Researcher: The target is a lipoprotein from Asticcacaulis: MTARILTAALLLGLAACASAPAPHASASDGARRWPLTEAETCDMIVQVAKQVGEGPFDADIKREGSRGIDCSAQLKAAGLAIFPASRMNAPNVQISVQDRGWVFHEPRFTDDTEAVIQMDFLCRGLCGHGEEVTIRLQDGGWKIVKRHQTWIS

The starting design is a 65-residue minibinder: SDYELLVYENGELRPVTEDELKEILKEAGNLVIVIIDKDGRIHFIDSKSMSPERTMDIVRFIISQ

Folding the sequences together gives this model.
């Protein structure tokens, strides 16, 4: 009597725990991924920057009508070279490094697994250009699937 | 100014001012813009997929070089 009753109760308890809705892990995905948090945006930017190639990168991700997103910690942790913002504004800093690198704009989602990022390669001396990249969530990471040139200088 | 700012329309380049370009971008939304600097170098901008504000920022960046 006692042992069989206890076993049945444990199984019911485990089922209840297993059904914990918990995190509704999907809350971090799908339609709820837009708009991203700043940390999520920086994680996406790091993944894209690794595929773009050599830096340096501007760690301030541009947003229209509001302040940018500071991704400096995440880019540095990934071993990516970034513009030193203080050097850009410092009177004695040679700006040539900052004048030759990538600037990212905030990703714009076109659906749950695809986004578009405007990027500029700023290069003083008539060597700059702009691109629009399409990225797709594949195998748990964001992959560049298309690059389209938007301006040439 | 030390540059020519033009829009490409119907197979022709038409000179515009910055103010005219801003107004055209609000209405058309998809332009090919050409900048010819004083050294004769040619710069291209396709405004498709870009906001008018971003397009003007790029124009001003190129002109300021």

How does it sit?

Modeller: All structures and outcomes here are computed predictions, with no measured affinities behind them. The binder's fourth strand pairs with a target strand, Phe44 and Asp46 making backbone hydrogen bonds to the target's Ile152 and Thr150. The binder's second helix lies across the target's Trp151 and reaches a polar patch of His105, Gln118 and Asp120. Each trial is compared with the baseline, the best design so far.

Researcher: Binder Arg41 rests against the target's Leu126. If the baseline acquires R41H, which way does binding move?

Modeller: Upward, the prediction says, and R41H is kept. His41 touches the same leucine, so the contacts don't explain the gain.

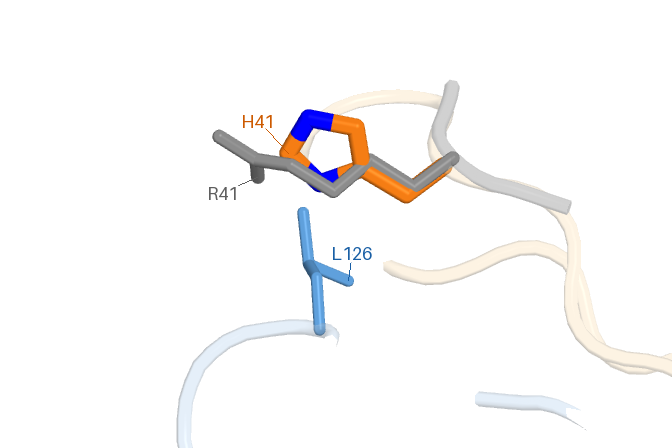
R41H beside the target's Leu126, with the old side chain gray, the new one orange and target residues blue. Each close-up shows one of several predicted models, with close polar atoms joined by dashes; the text counts only contacts that most of the models share.

Researcher: Binder Ile62 packs against the target's Trp151 and Ser153. Would I62F leave binding unaffected?

Modeller: No, predicted binding drops sharply. No reliable pose emerges, perhaps because the ring is too bulky there.

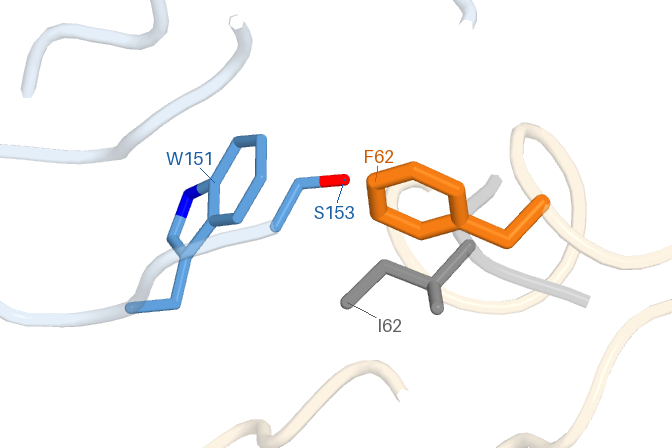
I62F with the target's Trp151 and Ser153.

Researcher: Binder His41 touches the target's Leu126, while Arg60 has no steady partner. If I introduce H41T and R60K, does binding go down?

Modeller: Yes, it is predicted to drop steeply, and the binder cannot be placed with confidence. Threonine may be too short to reach Leu126, but neither mutation is isolated.

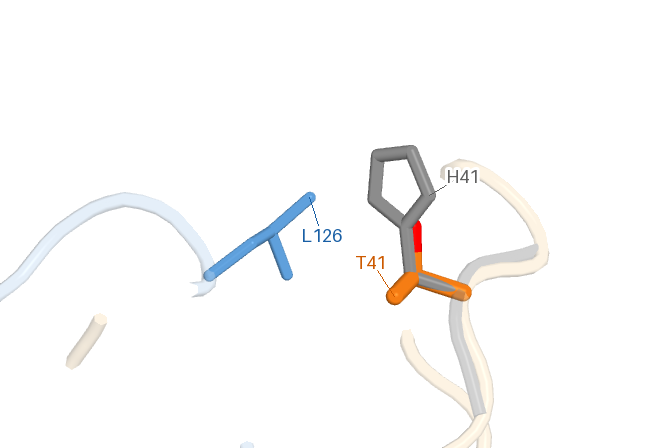
H41T near the target's Leu126, with the variant laid onto the earlier pose.

Researcher: Binder Arg54 lies against the target's His105 and Gln118 and forms a salt bridge with Asp120. Is R54H a gain-of-affinity mutation?

Modeller: Yes, predicted affinity improves greatly, and it joins the baseline. His54 keeps that packing and hydrogen-bonds to His105 and Asp120. A compact ring that can both donate and accept hydrogen bonds seems to suit this patch better than a long, flexible cation.

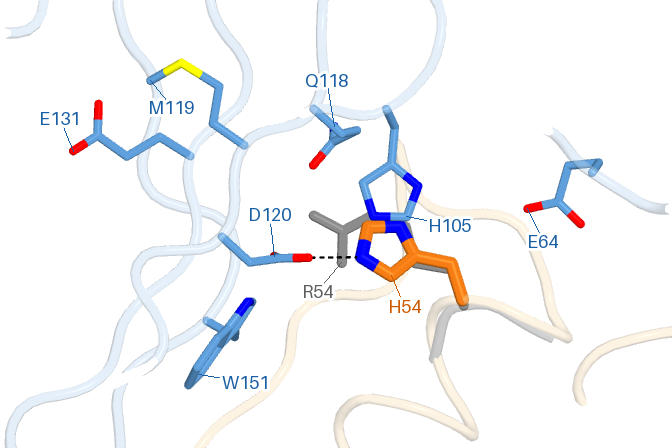
R54H among target residues including His105, Gln118 and Asp120.

Researcher: Take H54E with F61L. Binder His54 holds that polar patch, and Phe61 nestles among the target's Val93, Ile95, Leu122, Cys123, Arg124 and Trp151. Which binds more tightly, variant or baseline?

Modeller: The baseline, by a wide predicted margin. The variant finds no convincing pose. Glutamate could repel Asp120, and leucine could underfill the hydrophobic site; either might be responsible.

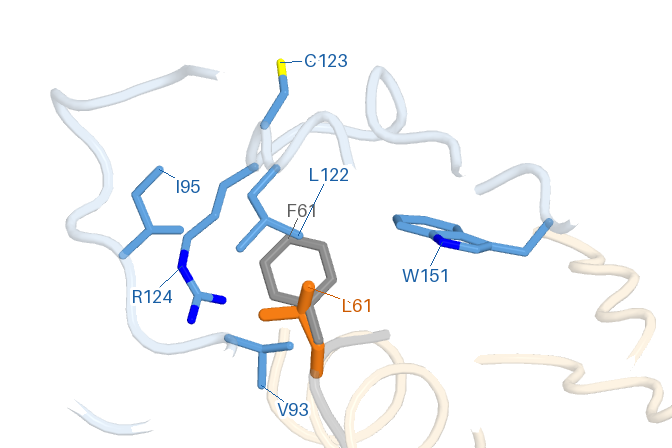
F61L near the target's Val93, Leu122 and Trp151, with the variant laid onto the earlier pose.

Researcher: Binder Ser51 touches and hydrogen-bonds to the target's Glu64, and binder Glu53 sits near that same acid. With S51T and E53S, where does binding go?

Modeller: Most likely upward, and both are carried forward. Thr51 keeps serine's contacts, while Ser53 adds a hydrogen bond to Glu64. Trading repulsion for a hydroxyl partner plausibly helps, though the pair shares the credit. Binder Ser49 also gains a bond to the target's Gln118.

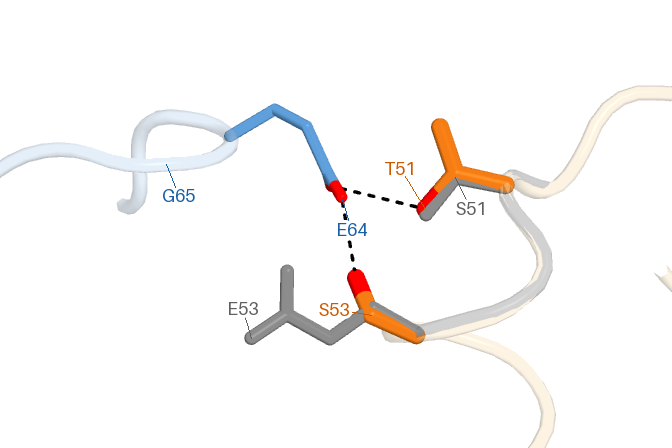
S51T and E53S beside the target's Glu64 and Gly65.

Researcher: Binder Phe61 now contacts the target's Val93, Leu122, Arg124 and Trp151, and Gln65 hydrogen-bonds to the target's Ser153 and Gly125 backbone. Is binding indifferent to F61M with Q65D?

Modeller: No, it falls heavily in the prediction. Met61 retains only Leu122 and Trp151, and Asp65 merely grazes Gly125. Lost packing and lost hydrogen bonds may both contribute.

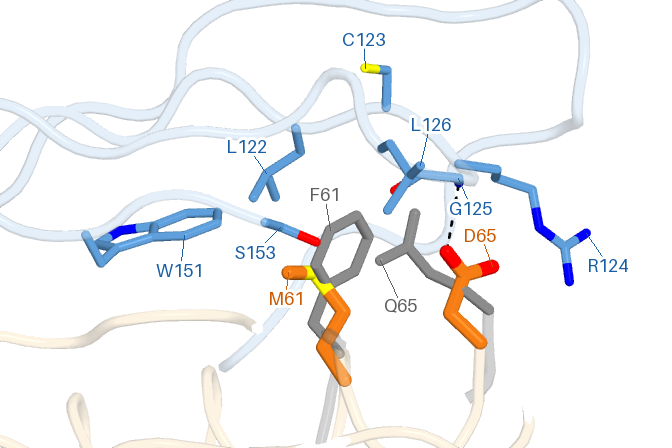
F61M and Q65D with target residues including Leu122, Gly125, Trp151 and Ser153.

Researcher: Binder Ser49, in a loop, hydrogen-bonds to the target's Gln118 and Glu132. Does S49L lower binding?

Modeller: No, predicted binding holds steady, so Ser49 stays. Leu49 keeps a backbone bond to Gln118 and leans on the target's Glu132, His148 and Thr150. That packing may offset the lost hydroxyl bonds.

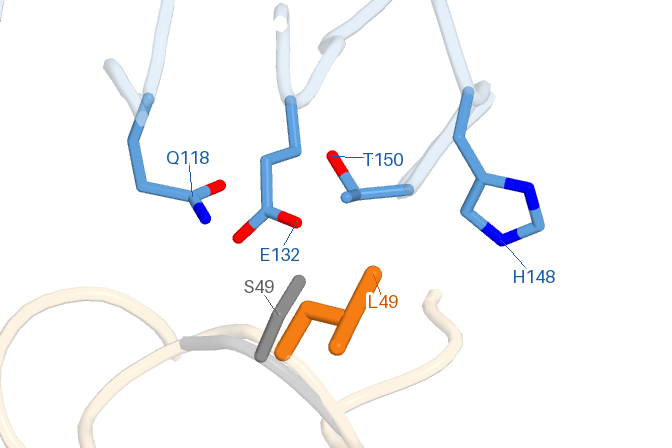
S49L with the target's Gln118, Glu132, His148 and Thr150.

Researcher: Binder His43 packs against and hydrogen-bonds to the target's last residue, Ser153. Does H43Y raise affinity?

Modeller: No, it cuts predicted affinity severely. Tyr43 touches Ser153 and the target's Leu126 but loses the hydrogen bond. Binder Ile62 and Gln65 also lose their hold on Ser153, suggesting that the larger ring disturbs this corner.

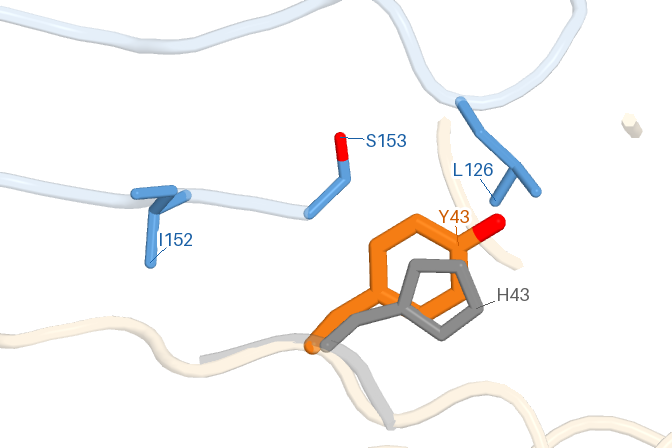
H43Y with the target's Leu126, Ile152 and Ser153.

Researcher: Consider H43R with F44M, where binder His43 bonds to the target's Ser153 and Phe44 pairs with its Ile152. Does the variant or the baseline bind better?

Modeller: The baseline is predicted to be far tighter. Met44 preserves the backbone pairing, but Arg43 and binder Gln65 lack hydrogen bonds to Ser153. That echoes the tyrosine result, although F44M may contribute.

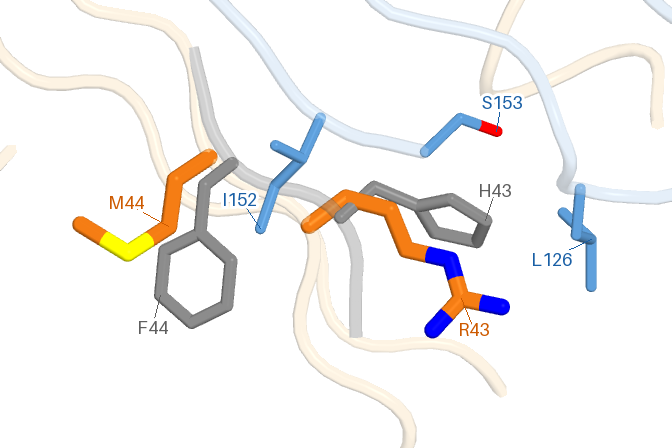
H43R and F44M with the target's Leu126, Ile152 and Ser153.

Researcher: Binder Asp46 pairs with the target's Thr150 backbone, and His54 bonds to its His105 and Asp120. Which direction would D46N with H54E take binding?

Modeller: Far downward, most likely. Asn46 keeps the pairing. Glu54 still touches His105 but gives up both hydrogen bonds and forms a salt bridge with the target's Arg108. I suspect Asp120 repels it, though two mutations are involved.

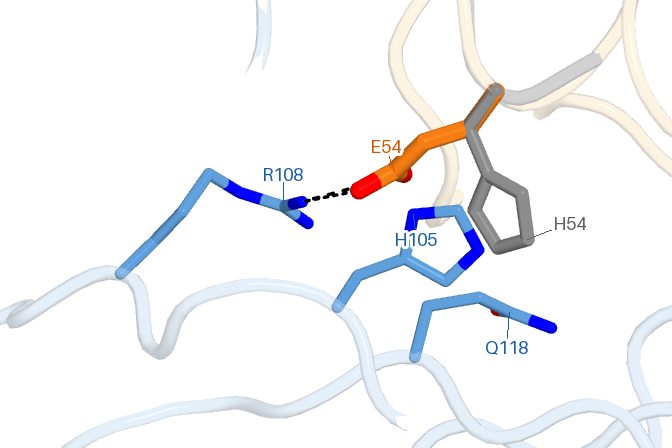
H54E with the target's His105, Arg108 and Gln118, the old binder laid onto the new pose.

Researcher: And D46N alone, at that backbone link to the target's Thr150? Is binding unaffected?

Modeller: Yes, essentially, in the prediction, and the baseline stands. The link persists, as it needs no particular side chain. This points to H54E as the cause of the previous loss.

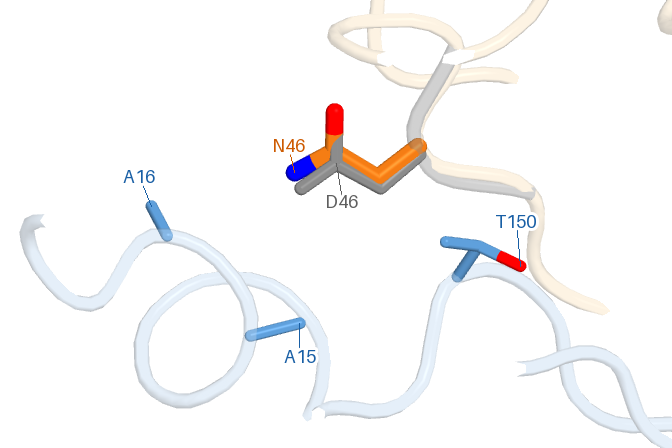
D46N with the target's Thr150, Ala15 and Ala16, the old binder laid onto the new pose.

Researcher: Binder Asp46 pairs with the target's Thr150, and Phe61 fills the site by its Leu122 and Trp151. If I introduce D46E and F61W, does binding go down?

Modeller: Yes, predicted binding drops. Glu46 keeps the pairing and adds a hydrogen bond to the target's His148. Trp61 touches Leu122, Cys123 and Trp151 but loses Val93 and Arg124. The bigger ring may fit less well, but its effect isn't isolated.

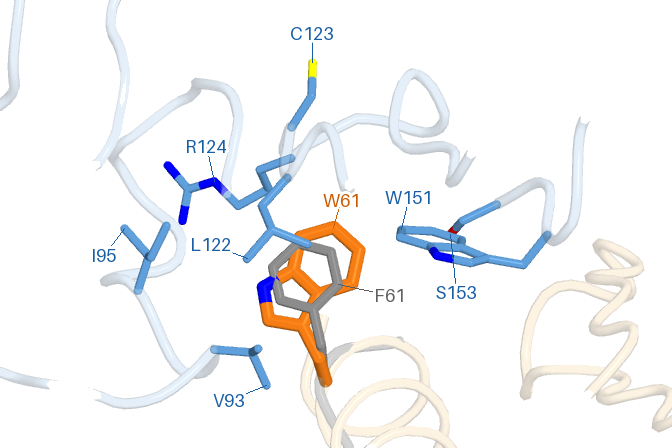
F61W among target residues including Val93, Leu122, Arg124 and Trp151.

Researcher: Binder Gln65 hydrogen-bonds to the target's Gly125 and Ser153. Is Q65I a gain in affinity?

Modeller: No, it reduces predicted affinity. Ile65 only brushes Ser153 and the target loop from Cys123 to Gly125, and its side chain cannot replace the amide's hydrogen bonds, which probably explains the loss.

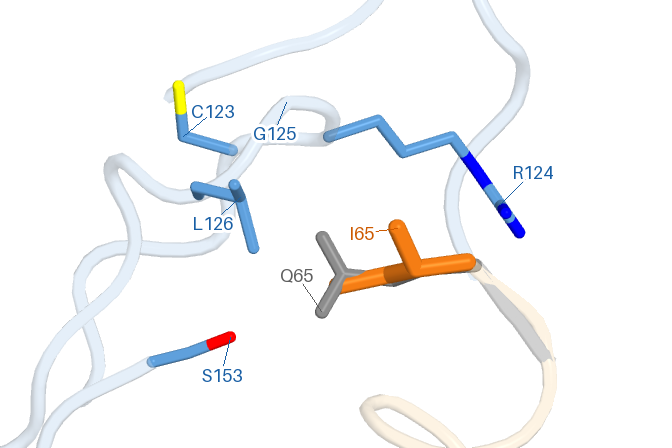
Q65I with the target's Cys123 to Leu126 loop and Ser153.

Researcher: Binder Ser64 makes backbone and side-chain hydrogen bonds to the target's Arg124. Which is tighter, S64Q or the baseline?

Modeller: Neither; they look equivalent in the prediction, so serine remains. Gln64 hardly reaches Arg124, suggesting those bonds contribute little.

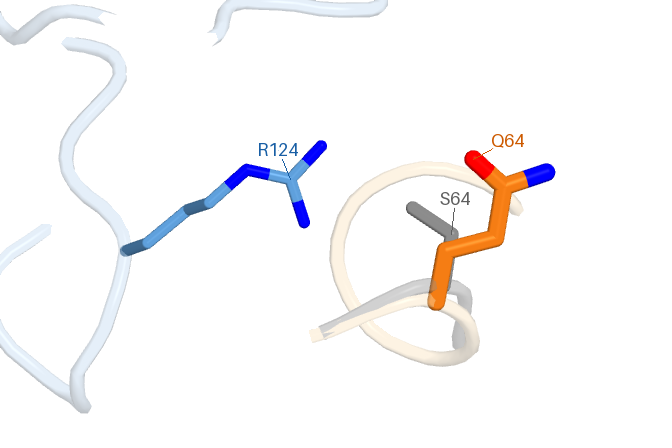
S64Q beside the target's Arg124.

Researcher: Suppose the baseline acquires I62H, where the isoleucine meets the target's Trp151 and Ser153. How does binding move?

Modeller: Steeply downward, according to the prediction. His62 keeps Trp151 but loses Ser153. As with phenylalanine, a flat ring seems a poor substitute for a branched aliphatic side chain.

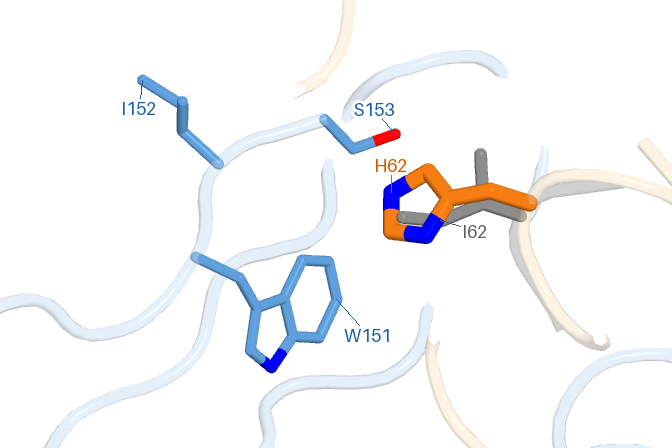
I62H with the target's Trp151, Ile152 and Ser153.

Researcher: Would D46N with I62A leave binding alone? Binder Asp46 pairs with the target's Thr150, and Ile62 covers its Trp151 and Ser153.

Modeller: No, a large drop is predicted, with no trustworthy pose. Since D46N alone is neutral, I62A is the likely cause. Alanine presumably leaves a gap, so this position appears to need the right size and shape.

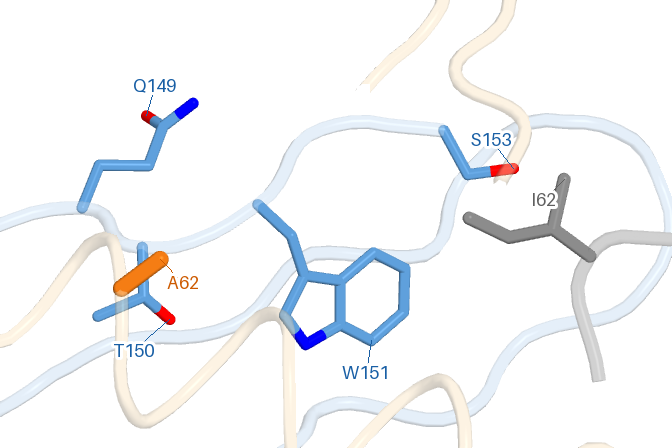
I62A near the target's Trp151 and Ser153, with the variant laid onto the earlier pose.

Researcher: If Q65L replaces the binder glutamine that bonds to the target's Gly125 and Ser153, does binding fall?

Modeller: Yes, predicted binding falls a long way. Leu65 rests on the target's Arg124 and makes neither bond. Like isoleucine, it suggests that hydrophobic contact cannot stand in for the amide.

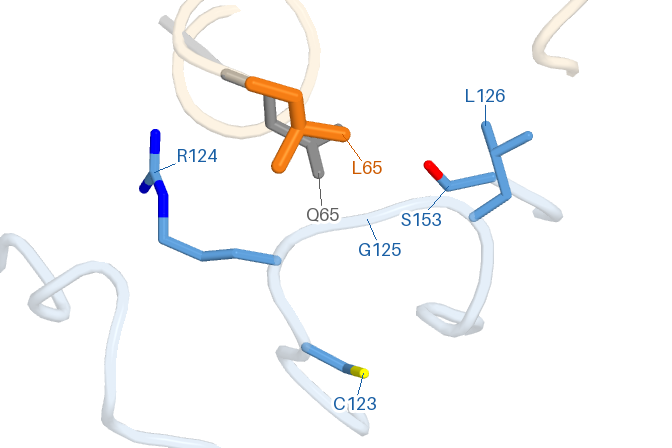
Q65L with the target's Cys123 to Leu126 loop and Ser153.

Researcher: Which design comes out best overall?

Modeller: The one carrying R41H, S51T, E53S and R54H. Its modelled interface is confident, and it is predicted to bind far better than the start.

Its sequence is: SDYELLVYENGELRPVTEDELKEILKEAGNLVIVIIDKDGHIHFIDSKSMTPSHTMDIVRFIISQ

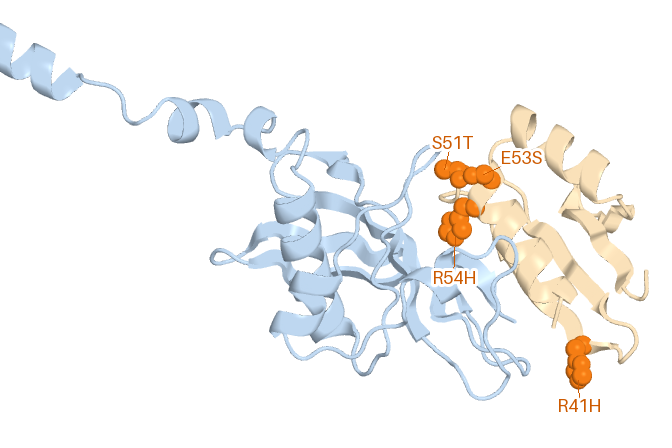
The final complex, with the target pale blue, the binder pale orange and side chains that differ from the start as orange spheres.

Researcher: What does this target want from a binder?

Modeller: The predictions favor strand pairing through binder positions 44 and 46, with Ile45, Ile58, Phe61 and Ile62 packed around the target's Trp151. They favor histidine at 54 for the target's His105 and Asp120, histidine at 41 against Leu126, and small hydroxyl side chains at 51 and 53 facing Glu64. The target's Ser153 is best served by hydrogen bonds from binder His43 and Gln65. Binder positions 46, 49 and 64 tolerate some change.

The predictions argue against an acid at 54, rings or alanine at 62, larger side chains at 43 and aliphatic ones at 65. Avoiding an acid at 53 and keeping phenylalanine at 61 also look prudent, though that evidence comes only from paired mutations.